Researcher: The target is an acyl carrier protein from Pseudonocardiaceae: MSTIKDRLAELLHDDFGIPRAELAANGTFEELDVDSLVLVELALKIKKEWGVLLAEGELEPTHTLDDAAALVGARAKGVAV

The starting antibody Fv, with its heavy chain (HC) and light chain (LC) each numbered sequentially, is: VH: QVQLQESGPGLVAPSQSLSITCTVSGFSLTSSNVNWVRQPPGKGLEWLGMIWRAGSETYNSALKSRLSISKDNSKSQVFLKMNSLHTDDTARYYCARNKLDRLDYWGQGTTLTVSS VL: DIVLTQSPASLSASVGETVTITCRASGNINKRLAWYQQKQGKSPQLLVYYADKLADGVPSRFSGSGSGTQYSLKINSLQPDDFGSYYCQHAFGGIATFGGGTKLEIK

Predicted structure:
């Protein structure tokens, strides 16, 4: 059973080539070399995967995969973050 | 300001090993990945490998058996080792910082000559 | 592994001319392509990333384009400082490769 965090990591690995070990090392997007352009692409993938709409700036370079997973999870269940 | 500086032995005999050091400043090795690229005289660029911020390593598949990349984050140094040198390994060796799919800062390079 | 085939290998052009250099990938690279300029005796410098985005400080007479397997670098109104070598580069999954290069010489 995959978590939202696991699926987000898989998207970053598959589409942006970040090794799974690097994603597991609990870094911020900035530390993963994920800039705002990549975050826009990730937000589009989140919309496709979970039907969740994230406004510009809701995912920031200072966020982690855990932060993103929490936001997606809350929005997919109708809970505001 | 971001800077990378390579240093190495200059001249090495065939069959020996190479060790080149890349010293970085203006950024942390815990925040960025570093690549090694070489260029034989009069020829094009050849990617050798990369070390990621958390220590993952990826290599050019044709050279993987002879290459090792490591780093010391506290000294801001990245190391390239290459074993079983041939004269064909004569080249200028660069380190470069990557930002996802591109290499945004390069060192000046250091020349390695492999000659008997 | 992706193979990049750059063409032409060399060309001569005059100041003020417009030139186009092409890079063909062995498979779809989804615009994950960068262009570098290397002046003689110098380190490479990034010109274009993500196929069509200009790096900071790069003059607008440089432009990149392409998608899928076909990509181009166009240089409008060549200046004396533009002569040198140009390389395309692809990276994904921590694996990178360069095209064979194009040497641009003054006519």
């Amino acid at each position: 059973m995959s978590t939202i965090k696991d699926r987000l990591a898989e998207l970053l690995h598959d589409d942006f080539g970040i090794p799974r070990a690097e994603l597991a090392a609990n870094g911020t997007f900035e530390e993963l070399d994920v800039d705002s352009l990549v975050l826009v692409e990730l937000a589009l993938k989140i919309k496709k995967e979970w039907g969740v709409l994230l406004a510009e700036g809701e995912l920031e370079p200072t966020h982690t995969l855990d932060d993103a997973a929490a936001l997606v999870g809350a929005r997919a269940k109708g809970v505001a973050v | 300001q971001v800077q990378l500086q390579e240093s190495g032995p200059g001249l090495v005999a065939p069959s020996q090993s190479l060790s080149i050091t890349c010293t970085v400043s203006g950024f942390s090795l815990t925040s960025s990945n570093v690549n090694w690229v070489r260029q034989p005289p009069g020829k094009g660029l050849e990617w050798l490998g990369m070390i990621w911020r958390a220590g993952s390593e990826t290599y050019n598949s044709a050279l993987k058996s002879r290459l090792s990349i490591s780093k010391d984050n506290s000294k801001s140094q990245v190391f390239l080792k290459m074993n079983s040198l041939h004269t064909d390994d004569t080249a200028r060796y660069y380190c470069a910082r990557n930002k996802l799919d591109r290499l945004d800062y390069w060192g000046q390079g250091t020349t390695l000559t492999v000659s008997s | 592994d992706i193979v990049l085939t750059q063409s032409p290998a060399s060309l001569s052009a005059s100041v003020g001319e417009t030139v186009t250099i092409t890079c063909r990938a062995s498979g779809n690279i989804n615009k994950r392509l960068a262009w570098y300029q290397q002046k003689q005796g110098k380190s490479p410098q990034l010109l274009v990333y993500y196929a069509d985005k200009l790096a900071d400080g790069v003059p607008s007479r440089f432009s990149g384009s392409g998608s899928g397997t076909q990509y181009s670098l166009k240089i409008n109104s060549l200046q004396p400082d533009d002569f040198g070598s140009y390389y395309c580069q692809h990276a994904f999954g921590g694996i990178a490769t360069f095209g064979g290069g194009t040497k641009l010489e003054i006519k």

Modeller: All structures and effects on binding here are computed, not measured.

Researcher: What does the first step, HC S56Q in CDR-H2, do?

Modeller: The modelled interface deteriorates. Serine lies against target P19 and E22, hydrogen-bonding to E22 through both backbone and side chain. Glutamine adds contact with target A21 but keeps only the backbone bond, so its longer side chain seems to fit less well. The starting design remains the template, our best so far.

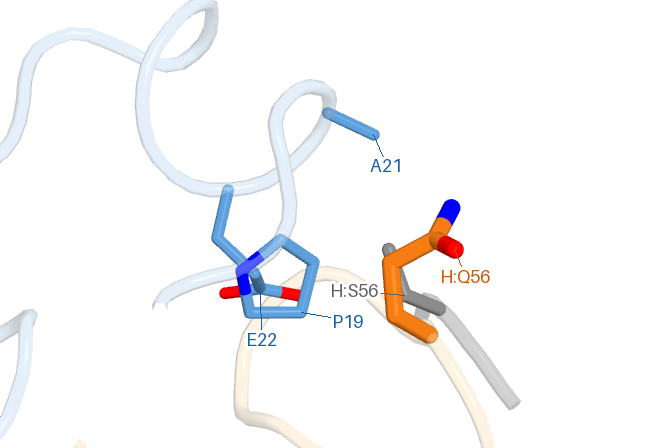
HC S56Q beside target P19, A21 and E22, with the old side chain gray, the new one orange and target residues blue. Only one of the repeated predictions is pictured each time, with dashes for its possible hydrogen bonds; some don't hold up in repeat predictions, and the text doesn't count them.

Researcher: And HC W52M, in the same loop?

Modeller: It scores far below the template. Tryptophan rests on target I18, P19 and E22, whereas methionine leaves the complex without a reliable pose. A thin, flexible chain probably cannot replace that broad ring surface.

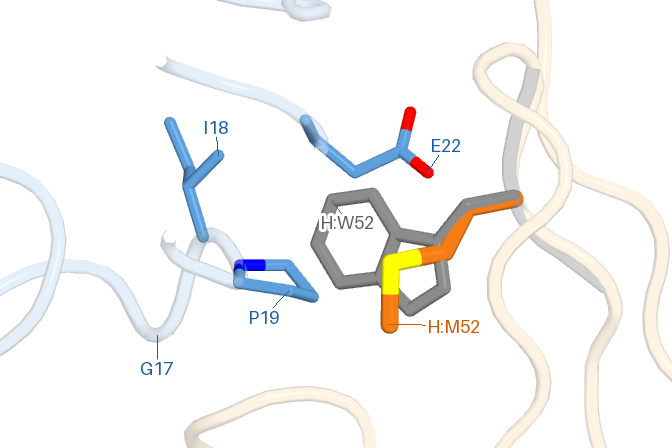
HC W52M overlaid on the template's pose, with target G17, I18, P19 and E22.

Researcher: How does LC R32W fare in CDR-L1?

Modeller: This replacement is predicted to be damaging. Arginine only grazes target D15 and F16, while tryptophan settles against F16. The added contact does not explain the decline, but losing a positive charge beside an acidic target might.

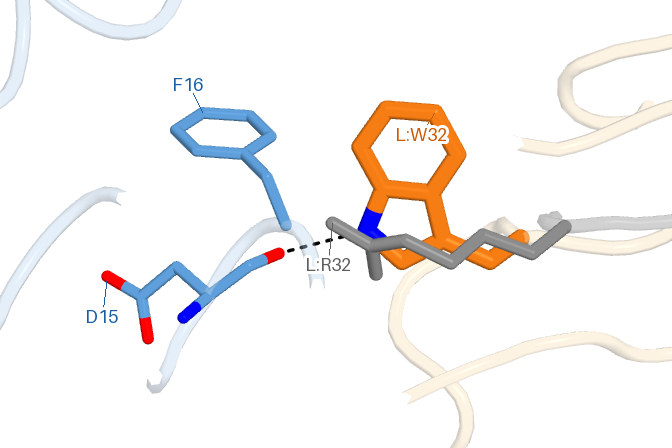
LC R32W near target D15 and F16.

Researcher: What about reversing a CDR-H2 charge with HC R53E?

Modeller: The modelled interface deteriorates sharply. Arginine lies along target E31 and L32 and hydrogen-bonds to the E31 backbone. With glutamate, no convincing pose emerges. Its side chain cannot donate that bond and is probably repelled by the nearby acids.

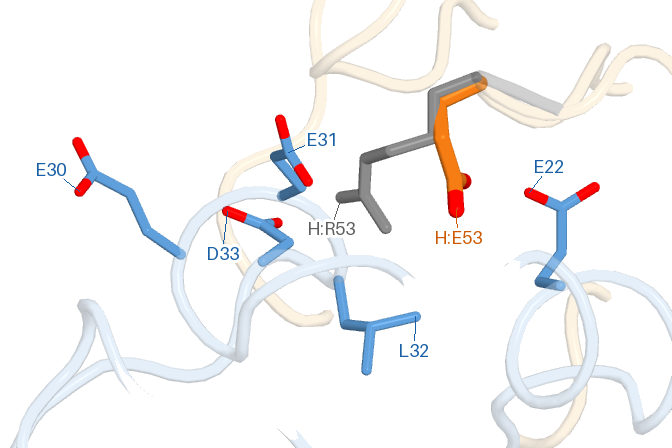
HC R53E overlaid on the template's pose, with target E22, E30, E31, L32 and D33.

Researcher: What happens with HC S56I?

Modeller: It scores far below the template, and the docking becomes uncertain. Isoleucine has no hydroxyl to offer target E22, and its branched bulk may crowd the backbone's approach to that residue.

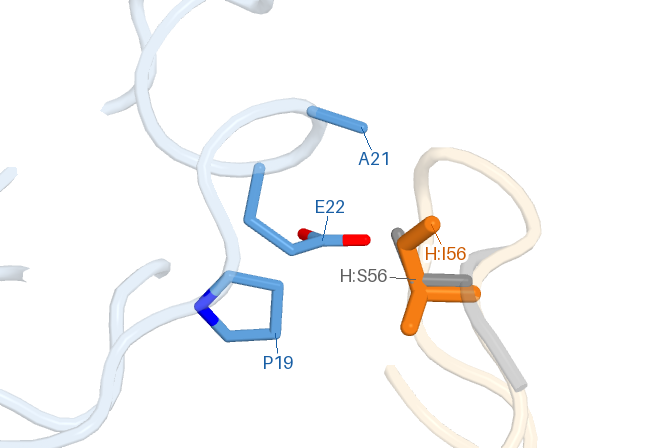
HC S56I with target P19, A21 and E22.

Researcher: Over in CDR-H3, what does HC L100M do?

Modeller: It is predicted to be tolerated, with no real gain, so the template stays. The side chain's contact shifts from target D33 to V38, while the backbone hydrogen bond to D33 persists. One hydrophobic chain apparently serves as well as the other.

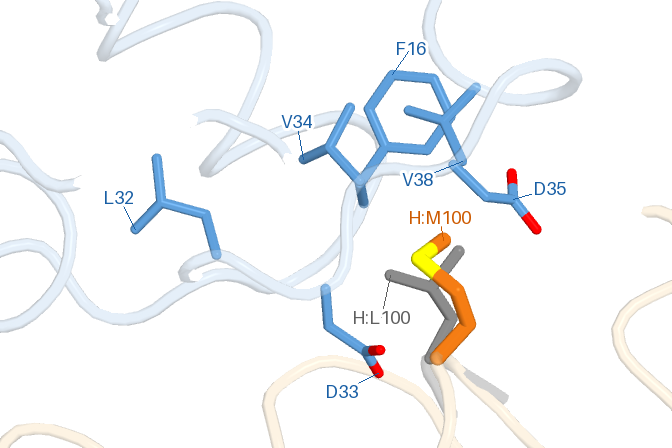
HC L100M among target F16, L32, D33, V34, D35 and V38.

Researcher: And HC W52L?

Modeller: The prediction is severely damaging, with no dependable pose. Leucine is hydrophobic, as methionine is, so that property alone seems insufficient. The target surface around I18 and P19 appears to need the large, flat ring.

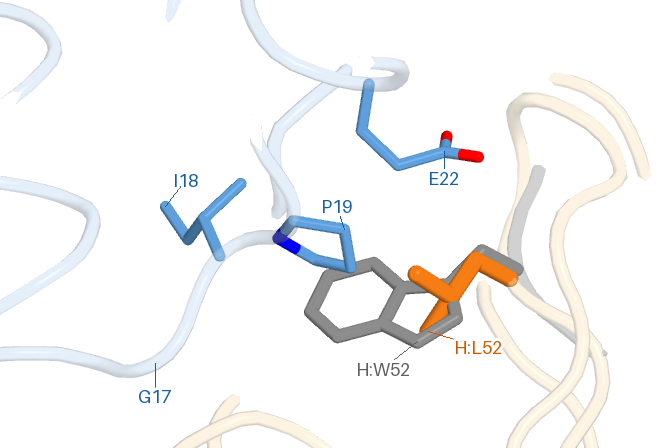
HC W52L overlaid on the template's pose, with target G17, I18, P19 and E22.

Researcher: What comes of LC F92D in CDR-L3?

Modeller: It scores level with the template. Phenylalanine touches target D15, F16 and G17, whereas aspartate makes no lasting contact. Those ring contacts seem to contribute little.

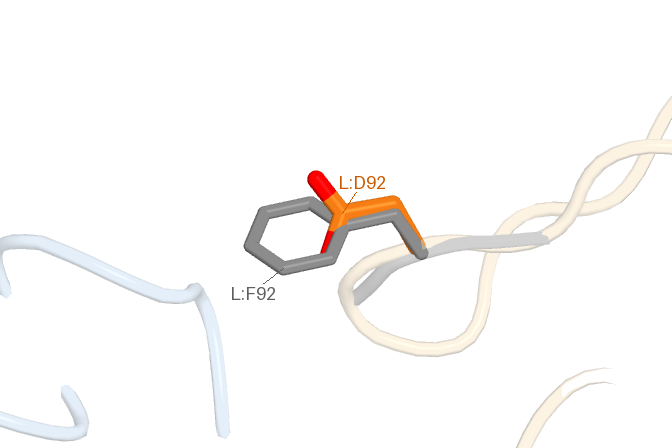
LC F92D, with the template overlaid on the new pose and no target residue close enough to draw.

Researcher: Does HC L100K change anything?

Modeller: The modelled interface holds steady. Lysine gives up leucine's contact and backbone bond with target D33 and lies against D35 instead. The charge suits an acidic neighbourhood, but no salt bridge is predicted, and the exchange appears even.

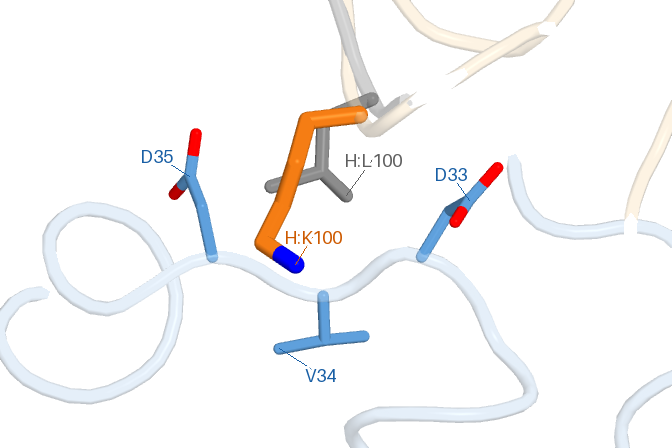
HC L100K near target D33, V34 and D35, with the template overlaid on the new pose.

Researcher: How about HC S56W?

Modeller: This scores far below the template. Serine's bonds to target E22 give way to a complex with no trustworthy pose. Since glutamine, isoleucine and tryptophan all fall short, I infer that the site favors a small, polar side chain.

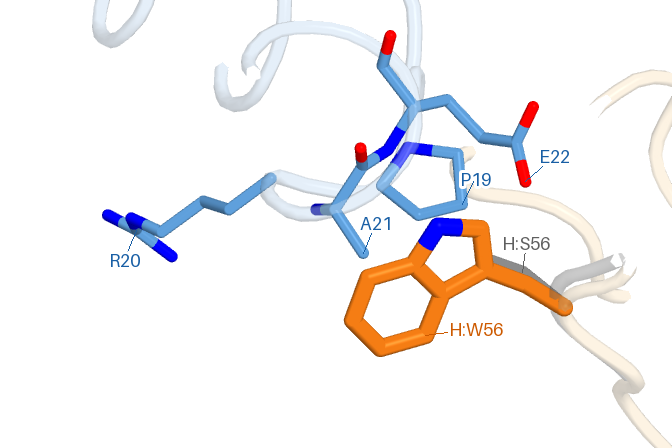
HC S56W overlaid on the template's pose, with target P19, R20, A21 and E22.

Researcher: What is the effect of LC G94N in CDR-L3?

Modeller: It is predicted to be neutral. Both residues merely brush target G17. Elsewhere, target D33 gains a hydrogen bond from HC N33 and loses the one from the HC L100 backbone, changes that may cancel.

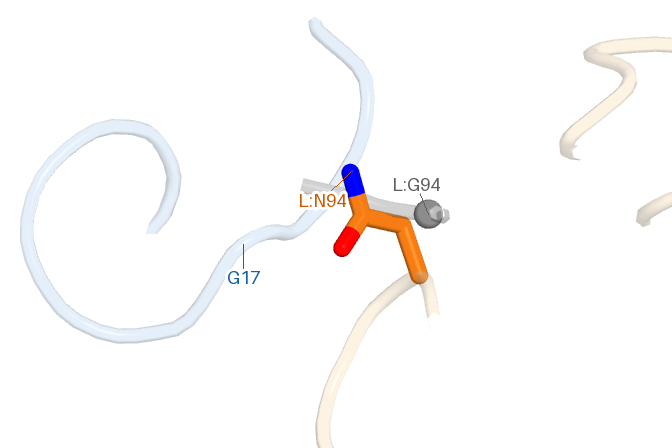
LC G94N beside target G17.

Researcher: And HC A54V, back in CDR-H2?

Modeller: It scores about the same as the template. Valine keeps alanine's contact and backbone bond with target E22 and also reaches A21. However, E22 loses its bonds to the HC G55 backbone and the HC S56 side chain. That this is tolerated suggests bulk, as well as a missing bond, matters in the HC S56 replacements.

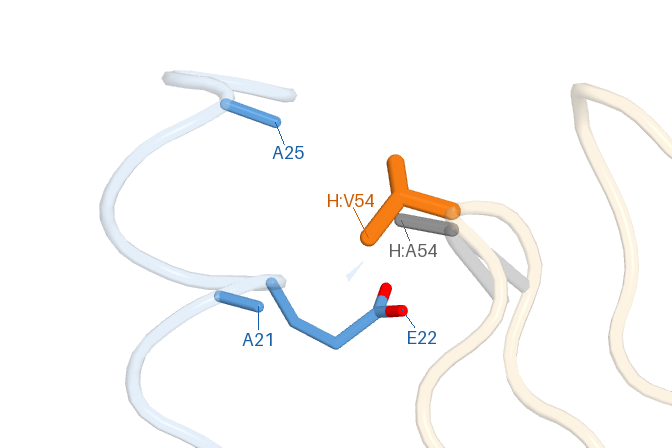
HC A54V with target A21, E22 and A25.

Researcher: What if a side chain goes altogether, as in LC F92G?

Modeller: The modelled interface neither improves nor deteriorates. The ring's contacts with target D15, F16 and G17 disappear, while LC Y50 gains a hydrogen bond to target D35, which may compensate.

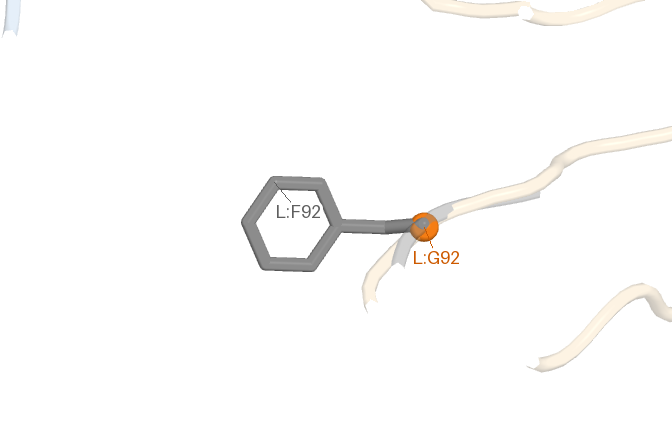
LC F92G, with the template overlaid on the new pose and no target residue within drawing range.

Researcher: And LC F92S?

Modeller: This is also predicted to be tolerated, and the starting design is still the template. Serine has no stable contact with the target, though HC R53 gains a salt bridge to target E31. With aspartate, glycine and serine all neutral, the ring looks dispensable.

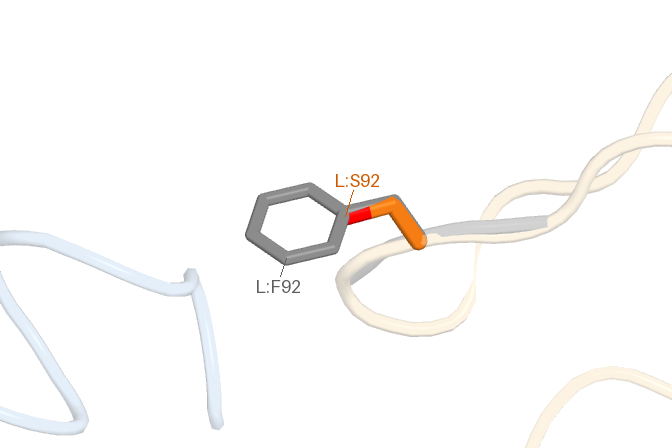
LC F92S, with the template overlaid on the new pose and no target residue near enough to show.

Researcher: What does LC Y50F do in CDR-L2?

Modeller: The modelled interface improves, and this becomes the template. Tyrosine hydrogen-bonds to target E41, while phenylalanine, lacking the hydroxyl, rests against target L37. A nonpolar ring beside that helix leucine may be worth more than a hydrogen bond for which water competes.

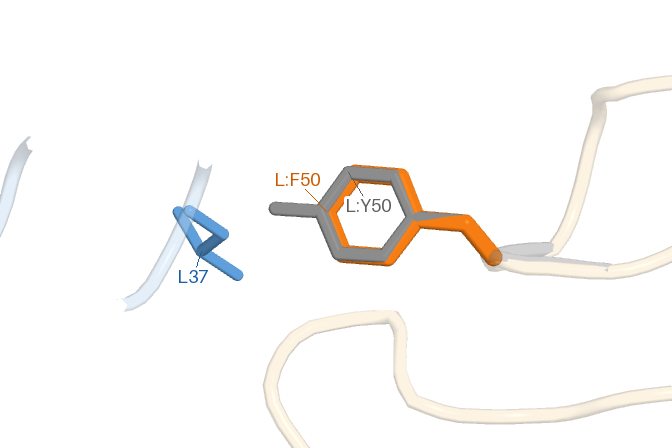
LC Y50F beside target L37, with the earlier binder overlaid on the new pose.

Researcher: On that template, how does HC W52R fare?

Modeller: It is predicted to be highly damaging. Tryptophan's fit over target I18, P19 and E22 is lost, and no credible pose takes its place. Even a charge complementary to E22 does not seem to substitute for the ring.

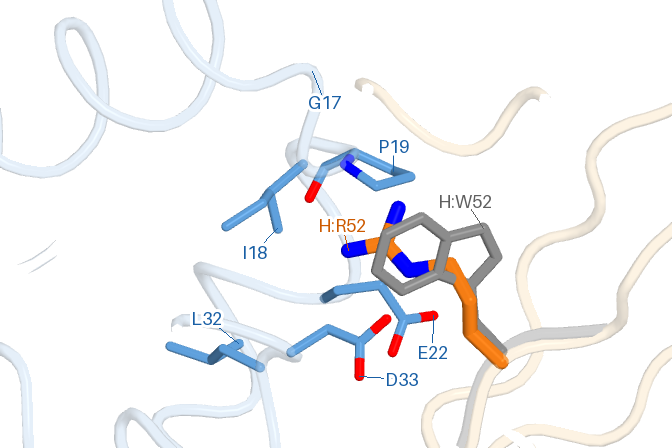
HC W52R overlaid on the template's pose, with target G17, I18, P19, E22, L32 and D33.

Researcher: What about HC D101N in CDR-H3?

Modeller: It scores above the template and is carried forward alongside LC Y50F. Aspartate sits close to target D35, one negative charge against another. Asparagine is similar in shape but neutral, and its backbone hydrogen-bonds to target D33. Relieving the repulsion probably lets the loop settle against this acidic stretch.

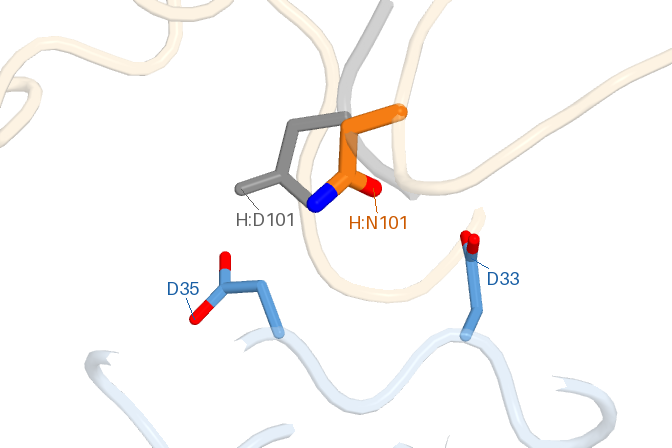
HC D101N with target D33 and D35.

Researcher: And HC A54L?

Modeller: It scores on a par with the template and is not kept. Leucine retains alanine's contact and backbone bond with target E22. HC K99 now touches target E30, and HC N101 gains a bond to the target D33 backbone, but the contacts do not explain why these bring no benefit.

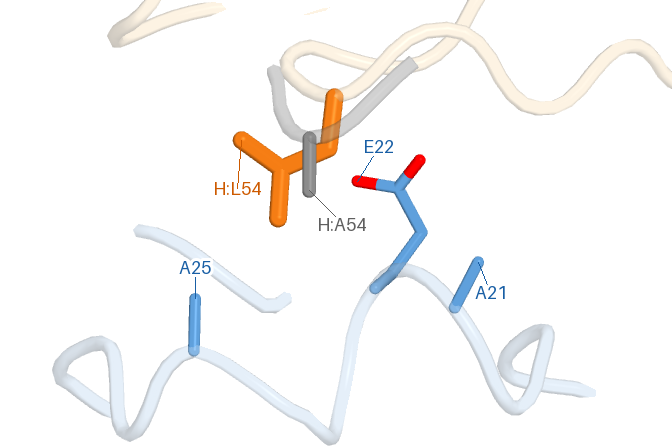
HC A54L with target A21, E22 and A25.

Researcher: Which design is best overall?

Modeller: LC Y50F + HC D101N, which scores far above the start and has a confidently predicted interface. Its sequence is: VH: QVQLQESGPGLVAPSQSLSITCTVSGFSLTSSNVNWVRQPPGKGLEWLGMIWRAGSETYNSALKSRLSISKDNSKSQVFLKMNSLHTDDTARYYCARNKLNRLDYWGQGTTLTVSS VL: DIVLTQSPASLSASVGETVTITCRASGNINKRLAWYQQKQGKSPQLLVYFADKLADGVPSRFSGSGSGTQYSLKINSLQPDDFGSYYCQHAFGGIATFGGGTKLEIK

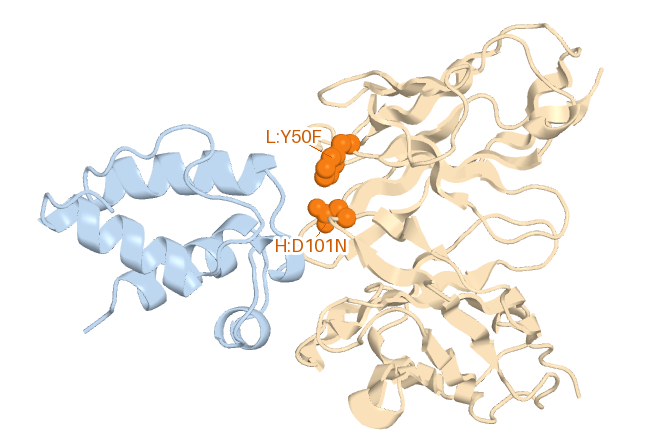
The whole final complex, with the target pale blue, the binder pale orange and the side chains that differ from the start as orange spheres.

Researcher: So what does this target want from a binder?

Modeller: The predictions favor CDR-H2 as the anchor. That means tryptophan at HC 52 over target I18 and P19, and small, polar serine at HC 56, with the backbone of HC 54 to 56 bonding to target E22. They also favor arginine at HC 53, which in the final model touches target E31 and bonds to the N26 backbone.

Around target D33 and D35, they favor neutral hydrogen-bonding groups and positive charge. HC N98 and the backbones of HC L100 and N101 bond to D33, while LC R32 forms a salt bridge with D35 and touches L37. At LC 50, phenylalanine is preferred to tyrosine, although it ends up against target D35 rather than L37.

HC 54, HC 100, LC 92 and LC 94 accept the replacements tried without predicted gain. The changes to avoid are acids at HC 53 or HC 101, bulk at HC 56, tryptophan at LC 32, and loss of the ring at HC 52.